# Refining a minibinder against an Actinomyces DUF2017 protein

The site on this DUF2017 domain-containing protein from Actinomyces poses a problem of mixed chemistry. Its helices expose leucine, valine and alanine, which invite nonpolar packing, but scattered among them are arginines, aspartates and glutamates. A binder has to cover the greasy surface without burying an unpaired charge, and approach the charged groups without being repelled.

Target sequence: MKAFAAVDGGWESQLEAWEREALAGLLLQVTTVLRADDDHPAETSADRALRAEAALAREALLPDASEDPEIAVAISARSRDDLRGLKDSRSRDAVAELLAPSGTGGAVRVPAGAEGAWLGALNDARLLLARRLGIDSPEAAEAIHSLADSMPSGSADPQVRERHAAAILYTMLTWWQESLVSGLLGD

Starting binder, a 64-residue minibinder: MLARILRKAPRLIRSEKGRRALAEFLRQTEDFSRDEWFRALDEFLDYAEENGGGDVDEFFRRYR

In silico complex, binder last:
Amino acid sequence: MKAFAAVDGGWESQLEAWEREALAGLLLQVTTVLRADDDHPAETSADRALRAEAALAREALLPDASEDPEIAVAISARSRDDLRGLKDSRSRDAVAELLAPSGTGGAVRVPAGAEGAWLGALNDARLLLARRLGIDSPEAAEAIHSLADSMPSGSADPQVRERHAAAILYTMLTWWQESLVSGLLGD
Amino acid sequence: MLARILRKAPRLIRSEKGRRALAEFLRQTEDFSRDEWFRALDEFLDYAEENGGGDVDEFFRRYR
Repeated sequence: MKAFAAVDGGWESQLEAWEREALAGLLLQVTTVLRADDDHPAETSADRALRAEAALAREALLPDASEDPEIAVAISARSRDDLRGLKDSRSRDAVAELLAPSGTGGAVRVPAGAEGAWLGALNDARLLLARRLGIDSPEAAEAIHSLADSMPSGSADPQVRERHAAAILYTMLTWWQESLVSGLLGD
Repeated sequence: MLARILRKAPRLIRSEKGRRALAEFLRQTEDFSRDEWFRALDEFLDYAEENGGGDVDEFFRRYR
């Protein structure tokens, strides 16, 4: 994956196919979490478990706005719907570009004016990964970067492999997002 | 249906044709309600797997 480079009309970044697949899959999960409806009956035990996970992730993505319960419910419902729509739109747009890049030579393109939406979508994906990884402190975040740098070859435990893959994605997203921020700041 | 979607979508995006088909599906369903989107996506993933990516316009002609 290459840093975002300034081009006419925006930014471009060349990614390998596996990088685009991984990031598109992650951002599709963000859209799925945001669109999951708590009001629908769960059809299976697997669906029930995934809805419970989605509800927890959605709380991190869509925090309450007030401490007063009656006001919090009224304001949070409207503000959450607006925020949900924004996050959903940003994530879907990013997924579509990652799946079928429109840039030069198959580069991922961020149009001028869309940088904020892209940074927001990347933050939402990082937040989803942070919840899965248990990142709740600077020490935990540093441990994740160390885990991503390690080579856990031959681990038979699916949970260890999944955690390592999530750590790699978290590190990749952090670096990739920083490359766009650096470009915007003129560094 | 969530479990089915999360299992099927990674298989589709492994190929260039599957990625293009899913990208076009996402563009054509911008205005779908949440229920319509999940139902359409679940059906589209089966269609696209059977057709090696398939044609999104053809899928939605049947979906009407």

All the complexes described here are predicted structures, and every effect on binding is computed from them, not measured.

In the starting model, the binder's first and second helices gather around target Leu99, its third helix lies against target Leu28, Thr31, Thr32 and Arg35, and its N-terminal backbone hydrogen-bonds to target Asp47. Each variant is built on the best design so far and compared with it. Substitutions always refer to the binder.

## 1. p.Arg14Lys/p.Glu30Arg

This pair is predicted to be advantageous. Binder Glu30, in the loop after the second helix, lay against target Arg92 but brought its negative charge close to target Asp93. Arg30 turns that repulsion into a salt bridge and also forms a backbone hydrogen bond with Arg92. In the first helix, Lys14 only grazes target Glu21, as the arginine did.

Elsewhere, binder Arg34 gains a salt bridge to target Asp37, binder Ser33 a backbone hydrogen bond to target Arg35, and binder Leu2 a contact with target Arg51. The charge reversal is the likelier source of the gain, though neither substitution is tested alone. Both are carried forward.

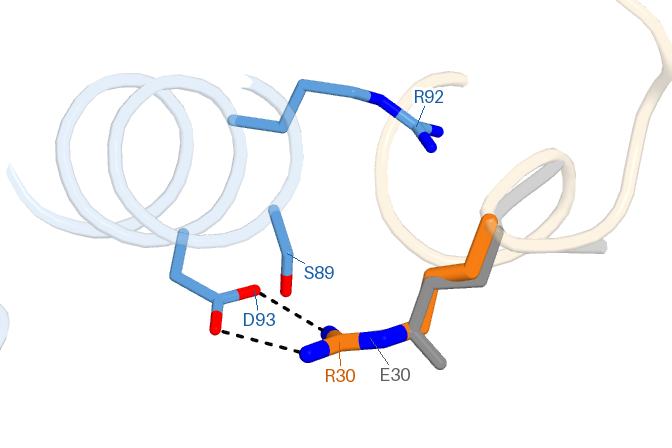
The p.Glu30Arg substitution beside target Ser89, Arg92 and Asp93, with the old side chain in gray, the new one in orange and target residues in blue. These views use one predicted model apiece and draw its polar contacts as dashes; some don't hold up in repeat predictions, and the text doesn't count them.

## 2. p.Arg19Leu/p.Phe32Gln

Together, these substitutions are predicted to be severely damaging. Binder Arg19, in the second helix, packs against target Leu99 and forms a salt bridge with target Glu21, despite the like charge of target Arg20 nearby. Leucine could keep the packing but not the ion pair. Meanwhile, glutamine puts a polar group in place of the ring of binder Phe32, a loop residue whose backbone bonds to target Arg35. The variant has no reliable modelled placement on the target, and either change could be responsible.

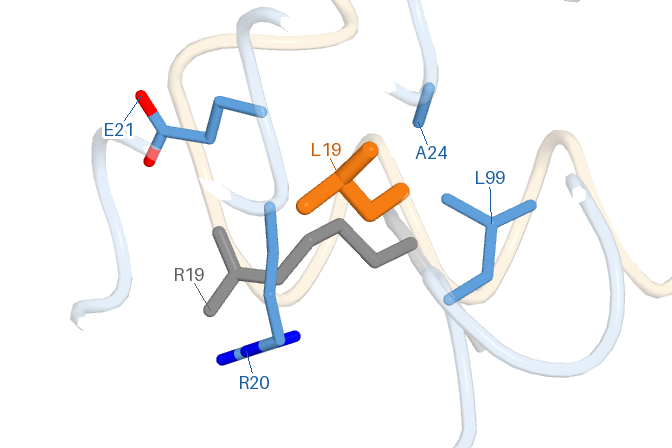
The p.Arg19Leu substitution with target Arg20, Glu21, Ala24 and Leu99.

## 3. p.Leu22Ala

Alanine here is predicted to be damaging. Binder Leu22 extends from the second helix to rest on target Leu99, and without it the binding geometry becomes uncertain. Because this is a lone substitution, the loss can be assigned to position 22. A methyl group is probably too short to maintain the nonpolar contact, and it may also leave the binder's own helices less well packed.

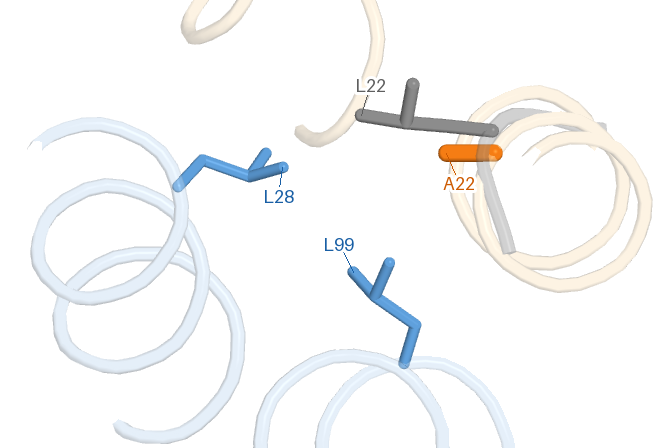
The p.Leu22Ala substitution near target Leu28 and Leu99.

## 4. p.Ile13Arg/p.Arg34Lys

The prediction for this variant is strongly damaging, with no trustworthy arrangement of the complex. Binder Ile13, in the first helix, packs against target Glu21 and Leu99. Arginine might seem a good partner for the glutamate, but it would also push a charge toward the nonpolar cluster around Leu99, a plausible cause of the loss.

In the third helix, binder Arg34 lies against target Arg35 and Arg84 and pairs with target Asp37. Lysine retains the charge with a different reach and shape, and its share in the outcome is unknown.

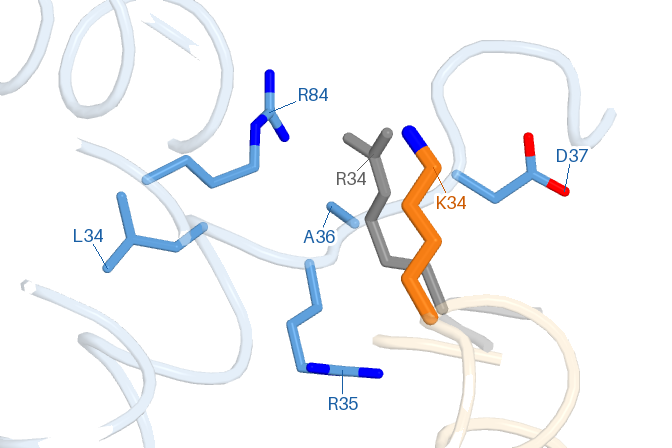
The p.Arg34Lys substitution among target Leu34, Arg35, Ala36, Asp37 and Arg84.

## 5. p.Phe32Val

Valine is predicted to be tolerated, performing about as well as phenylalanine. The hydrogen bond from this loop position to target Arg35 uses the binder's backbone, so it survives the removal of the ring. The salt bridge between binder Arg34 and target Asp37 disappears with no evident net cost, which suggests that it contributes little. Since nothing is gained, the best design so far keeps Phe32.

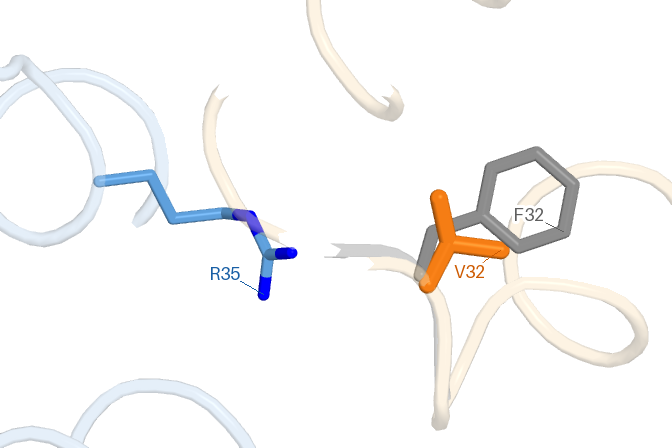
The p.Phe32Val substitution next to target Arg35.

## 6. p.Leu22His/p.Arg34Gln

This combination is predicted to be very damaging, and the model cannot place the binder with confidence. Histidine sets a polar ring where binder Leu22 met target Leu99. Glutamine at binder position 34 gives up the ion pair with target Asp37, but also removes a positive charge from beside target Arg84. Given the result with alanine, position 22 is the stronger suspect, although this pair does not isolate it.

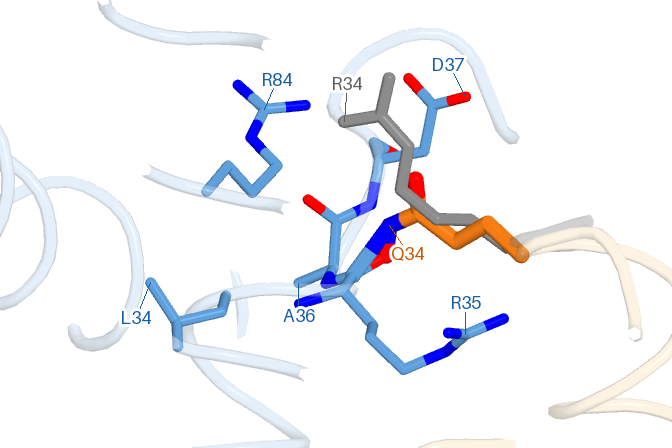
The p.Arg34Gln substitution with target Leu34, Arg35, Ala36, Asp37 and Arg84.

## 7. p.Lys14Met/p.Phe38Tyr

A damaging effect is predicted for these substitutions. Binder Phe38, in the third helix, packs against target Thr32, Arg35, Ala36 and His40. Tyrosine adds a hydroxyl group that needs both room and a hydrogen-bonding partner, and this close fit may offer neither. Methionine at binder position 14 removes a positive charge near target Glu21, though the lysine makes only glancing contact. With no dependable structure for the variant, both explanations remain open.

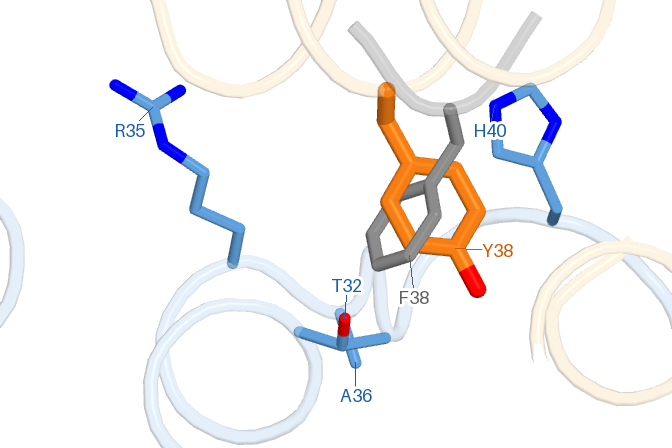
The p.Phe38Tyr substitution beside target Thr32, Arg35, Ala36 and His40.

## 8. p.Arg19Trp/p.Arg27Phe

Introducing these aromatic residues is predicted to be highly damaging, leaving the binder's position unresolved. Both replace arginines in the second helix. Binder Arg27 has no consistent contact with the target at this stage, whereas binder Arg19 both pairs with target Glu21 and touches target Leu99. Tryptophan offers ample surface for packing, but it is rigid and uncharged. Losing the salt bridge is a reasonable explanation, though the pair also lowers the positive charge of the helix as a whole.

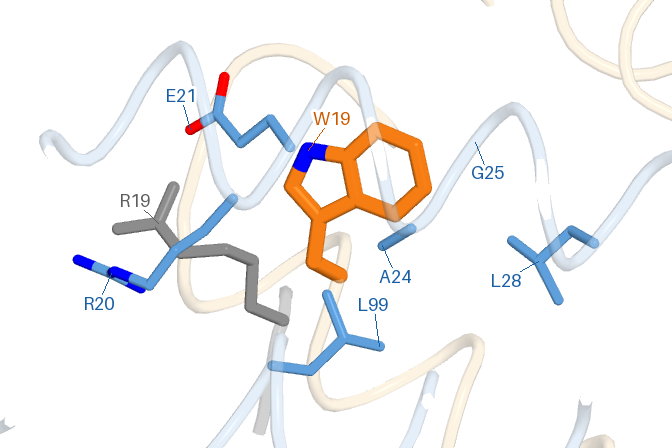
The p.Arg19Trp substitution amid target Arg20, Glu21, Ala24, Gly25, Leu28 and Leu99.

## 9. p.Met1Phe/p.Arg19Met

This variant is predicted to be severely damaging and yields no convincing complex. Binder Met1 bonds to target Glu43 and Asp47 through its backbone, which phenylalanine could in principle also do. Methionine at binder position 19 mimics the long, flexible stem of arginine without its charged tip.

Leucine, tryptophan and methionine at position 19 all accompany large losses. Each comes with another substitution, but the pattern suggests that nonpolar contact with target Leu99 cannot replace the pairing with target Glu21.

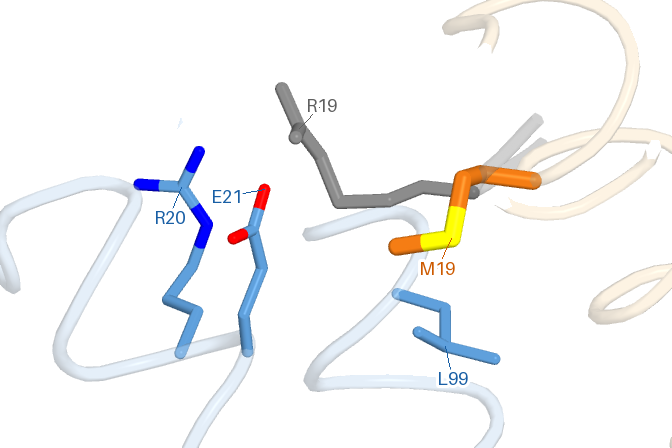
The p.Arg19Met substitution with target Arg20, Glu21 and Leu99.

## 10. p.Ala9Asp/p.Phe32Asn

The predicted effect of this pair is heavily damaging, and no well-defined binding mode emerges. Binder Ala9, in the first helix, just brushes target Leu28. Aspartate would place a charge beside that hydrocarbon side chain, and it is also a poor helix former.

At binder position 32, asparagine could still supply the backbone bond to target Arg35. Yet both polar amides tried there belong to damaging pairs, while valine is tolerated. A nonpolar residue may help shape the loop, though the target contacts do not show this.

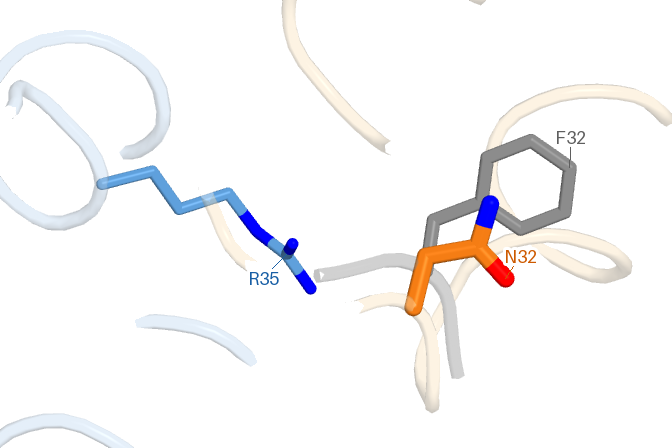
The p.Phe32Asn substitution near target Arg35.

## 11. p.Ala9Tyr/p.Arg34Glu

These changes are predicted to be damaging. Tyrosine demands far more space than binder Ala9 occupies near target Leu28. Glutamate at binder position 34 might complement target Arg35 and Arg84, but it would face a like charge in target Asp37, the arginine's salt-bridge partner. Crowding and repulsion are both possible, and the modelled complex is too uncertain to distinguish them.

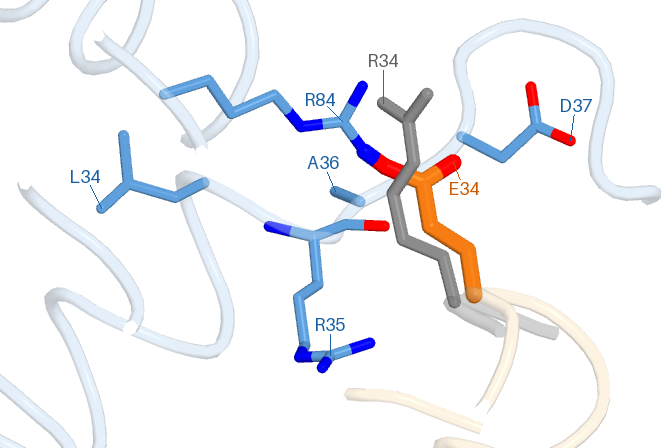
The p.Arg34Glu substitution among target Leu34, Arg35, Ala36, Asp37 and Arg84.

## 12. p.Leu2Tyr/p.Ala23Glu

This double substitution is predicted to be deeply damaging, with no credible placement of the binder. Binder Ala23, in the second helix, fits against target Ala96 and Leu99. Glutamate is larger and charged, so it would probably crowd this nonpolar surface while losing contact with water. At the start of the first helix, binder Leu2 packs against target Leu50 and Arg51 and makes a backbone bond to target Asp47. A bulky tyrosine could disturb that arrangement too.

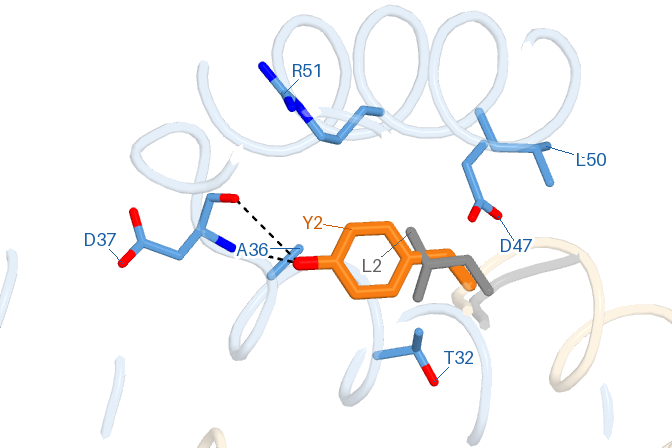
The p.Leu2Tyr substitution with target Thr32, Ala36, Asp37, Asp47, Leu50 and Arg51.

## 13. p.Thr29Tyr/p.Arg34Gln

The pair is predicted to be damaging. Binder Thr29, at the end of the second helix, makes only slight contact with target Arg92. Tyrosine could stack against an arginine, but the model offers no reliable geometry in which it does so. Its bulk might instead disturb the neighbouring binder Arg30, which pairs with target Asp93. Gln34 again forgoes the salt bridge to target Asp37, and the old contacts do not reveal which change matters more.

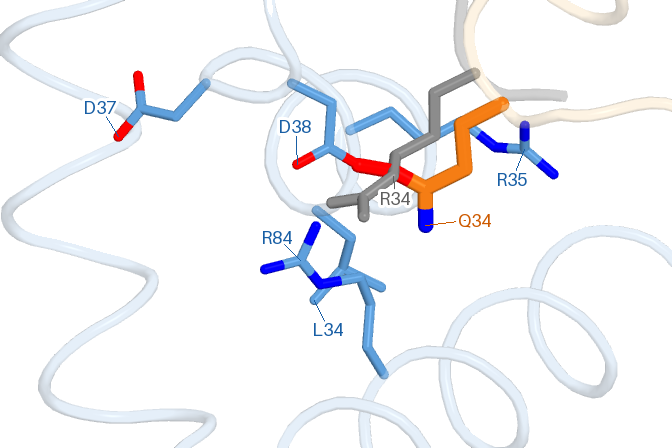
The p.Arg34Gln substitution beside target Leu34, Arg35, Asp37, Asp38 and Arg84.

## 14. p.Asp35Glu

Lengthening this acidic side chain is predicted to be tolerated, with essentially no change. Binder Asp35, in the third helix, hydrogen-bonds to target His40 but sits near the like charge of target Asp37. Glu35 keeps no persistent contact with the target, so the lost bond and the relieved repulsion may cancel, or both may be minor. The substitution is not adopted.

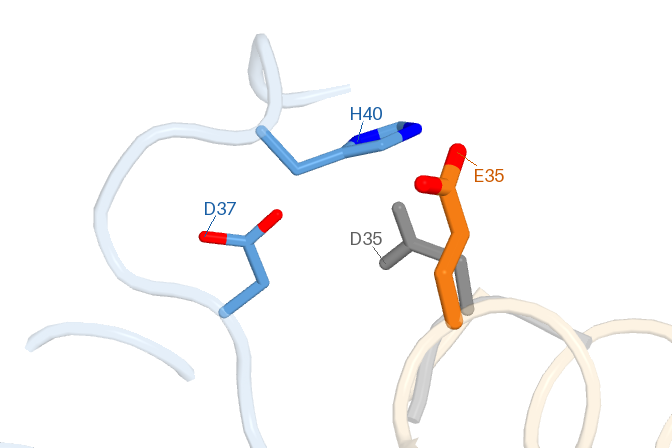
The p.Asp35Glu substitution near target Asp37 and His40.

## 15. p.Ile13Met

Methionine here is predicted to be strongly advantageous. Binder Ile13 packed against target Glu21 and Leu99. Met13 keeps the contact with Leu99 and exchanges the glutamate for target Ala24 and Gly25. These small residues leave a shallow stretch of helix surface, which a flexible, unbranched side chain can probably follow more closely than isoleucine can. Arginine is also long and flexible, but its charge would suit this surface poorly, consistent with variant 4.

The hydrogen bond from binder Asp35 to target His40 is lost, another hint that it is dispensable. The gain belongs to this single substitution, and Met13 joins the best design so far.

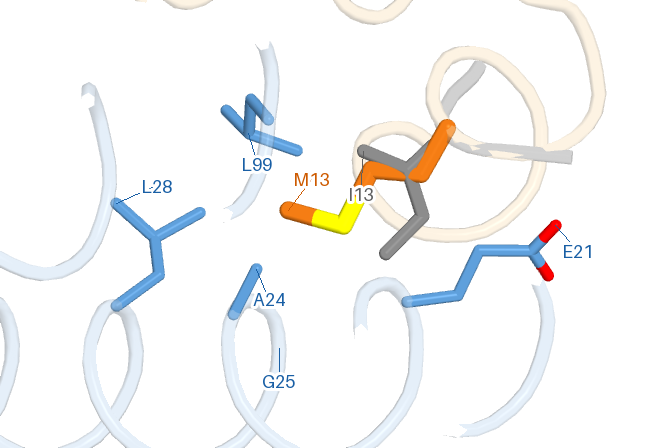
The p.Ile13Met substitution with target Glu21, Ala24, Gly25, Leu28 and Leu99.

## 16. p.Leu2Asn/p.Arg34Gln

This variant is predicted to be advantageous. Binder position 2 leaves target Asp47, Leu50 and Arg51, and the new asparagine instead lies against target Thr32, bonding to its backbone and to target Arg35. Binder Gln34 keeps the packing against Arg35, hydrogen-bonds to the backbone of target Leu34 and Ala36, and no longer brings a positive charge close to target Arg84. Neutral amides can both donate and accept hydrogen bonds, which appears to suit this arginine-rich region.

The interface shifts more widely. Binder Leu6 gains target Gln29 and Thr32, and binder Ala23 gains target Ala100. Backbone bonds from binder Met1 and Ala3 to target Asp47 disappear, as does the one from binder Phe32 to target Arg35.

Gln34 also occurs in damaging variants 6 and 13, so either its partners caused those losses or it needs the setting provided by Asn2 or Met13. Neither substitution can be credited alone, and both are kept.

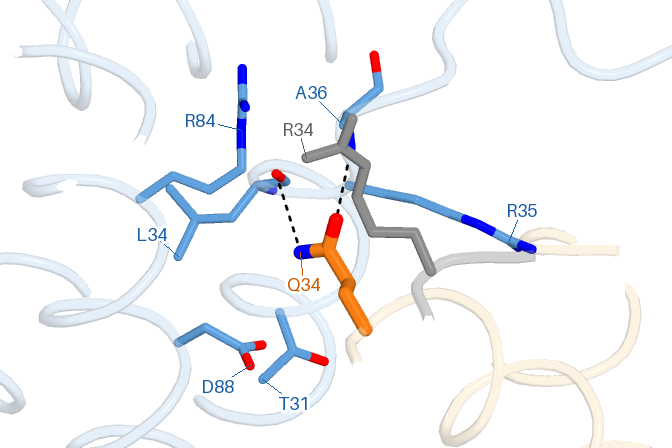
The p.Arg34Gln substitution among target Thr31, Leu34, Arg35, Ala36, Arg84 and Asp88.

## 17. p.Lys8Gln

Glutamine is predicted to be tolerated, leaving the design about where it was. Binder position 8, in the first helix, has no lasting contact with the target as either residue. Exchanging one polar, helix-compatible side chain for another away from the interface would be expected to matter little. Lys8 stays.

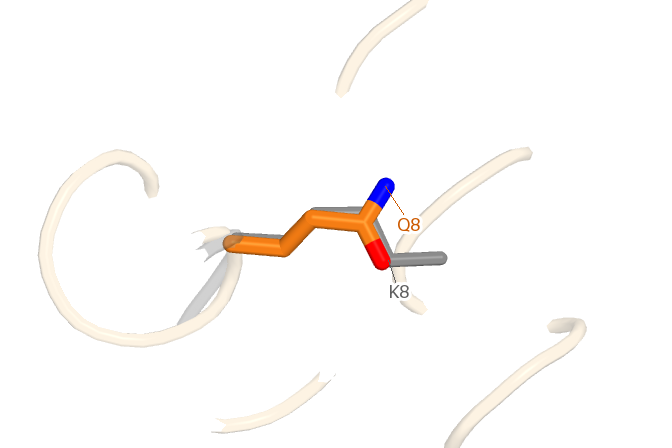
The p.Lys8Gln substitution, with no target residue close enough to be drawn.

## The resulting design

The best design overall is variant 16, which carries p.Leu2Asn/p.Ile13Met/p.Arg14Lys/p.Glu30Arg/p.Arg34Gln. It is predicted to bind far better than the starting design, and its interface is modelled with confidence.

Final binder sequence: MNARILRKAPRLMKSEKGRRALAEFLRQTRDFSQDEWFRALDEFLDYAEENGGGDVDEFFRRYR

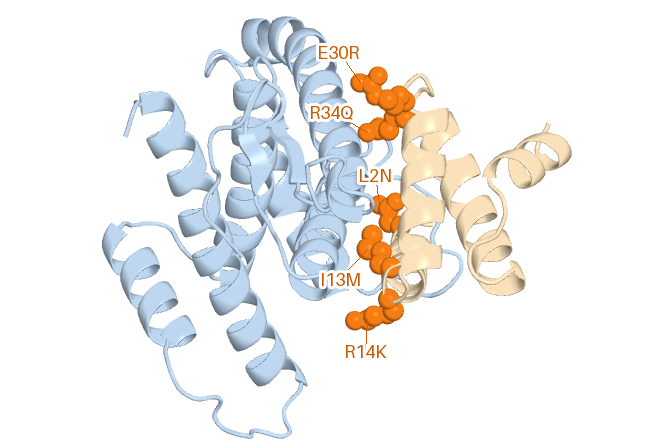
The whole final complex, with the target in pale blue, the binder in pale orange and side chains that differ from the start as orange spheres.

## What this target wants from a binder

The predictions favor a closely fitted nonpolar cluster around target Leu99. The clearest evidence, from single substitutions, is for a flexible methionine at binder position 13, reaching target Ala24 and Gly25, and a full-sized leucine at position 22. Binder Ala23 and Leu26 extend this cluster to target Val95, Ala96 and Ala100. Binder Trp37 and Phe38 provide aromatic packing over target Leu28, Thr31 and Thr32, although Trp37, like Leu26, is never varied.

Around this core, the models favor positive charges facing acidic residues. In the final complex, binder Arg19 and Lys14 pair with target Glu21, binder Arg30 with target Asp93, and binder Arg4 with target Glu43. Near target Arg35, they favor neutral amides at binder positions 2 and 34 that can bond to the target's backbone. Binder positions 8, 32 and 35 accept the similar residues tried there.

The predictions argue against shortening binder Leu22. Less directly, because the evidence comes from paired substitutions, they also argue against a nonpolar residue at position 19, an acid at position 30, and charged or polar groups at positions 9, 13, 22 and 23, where the binder meets the target's nonpolar surface.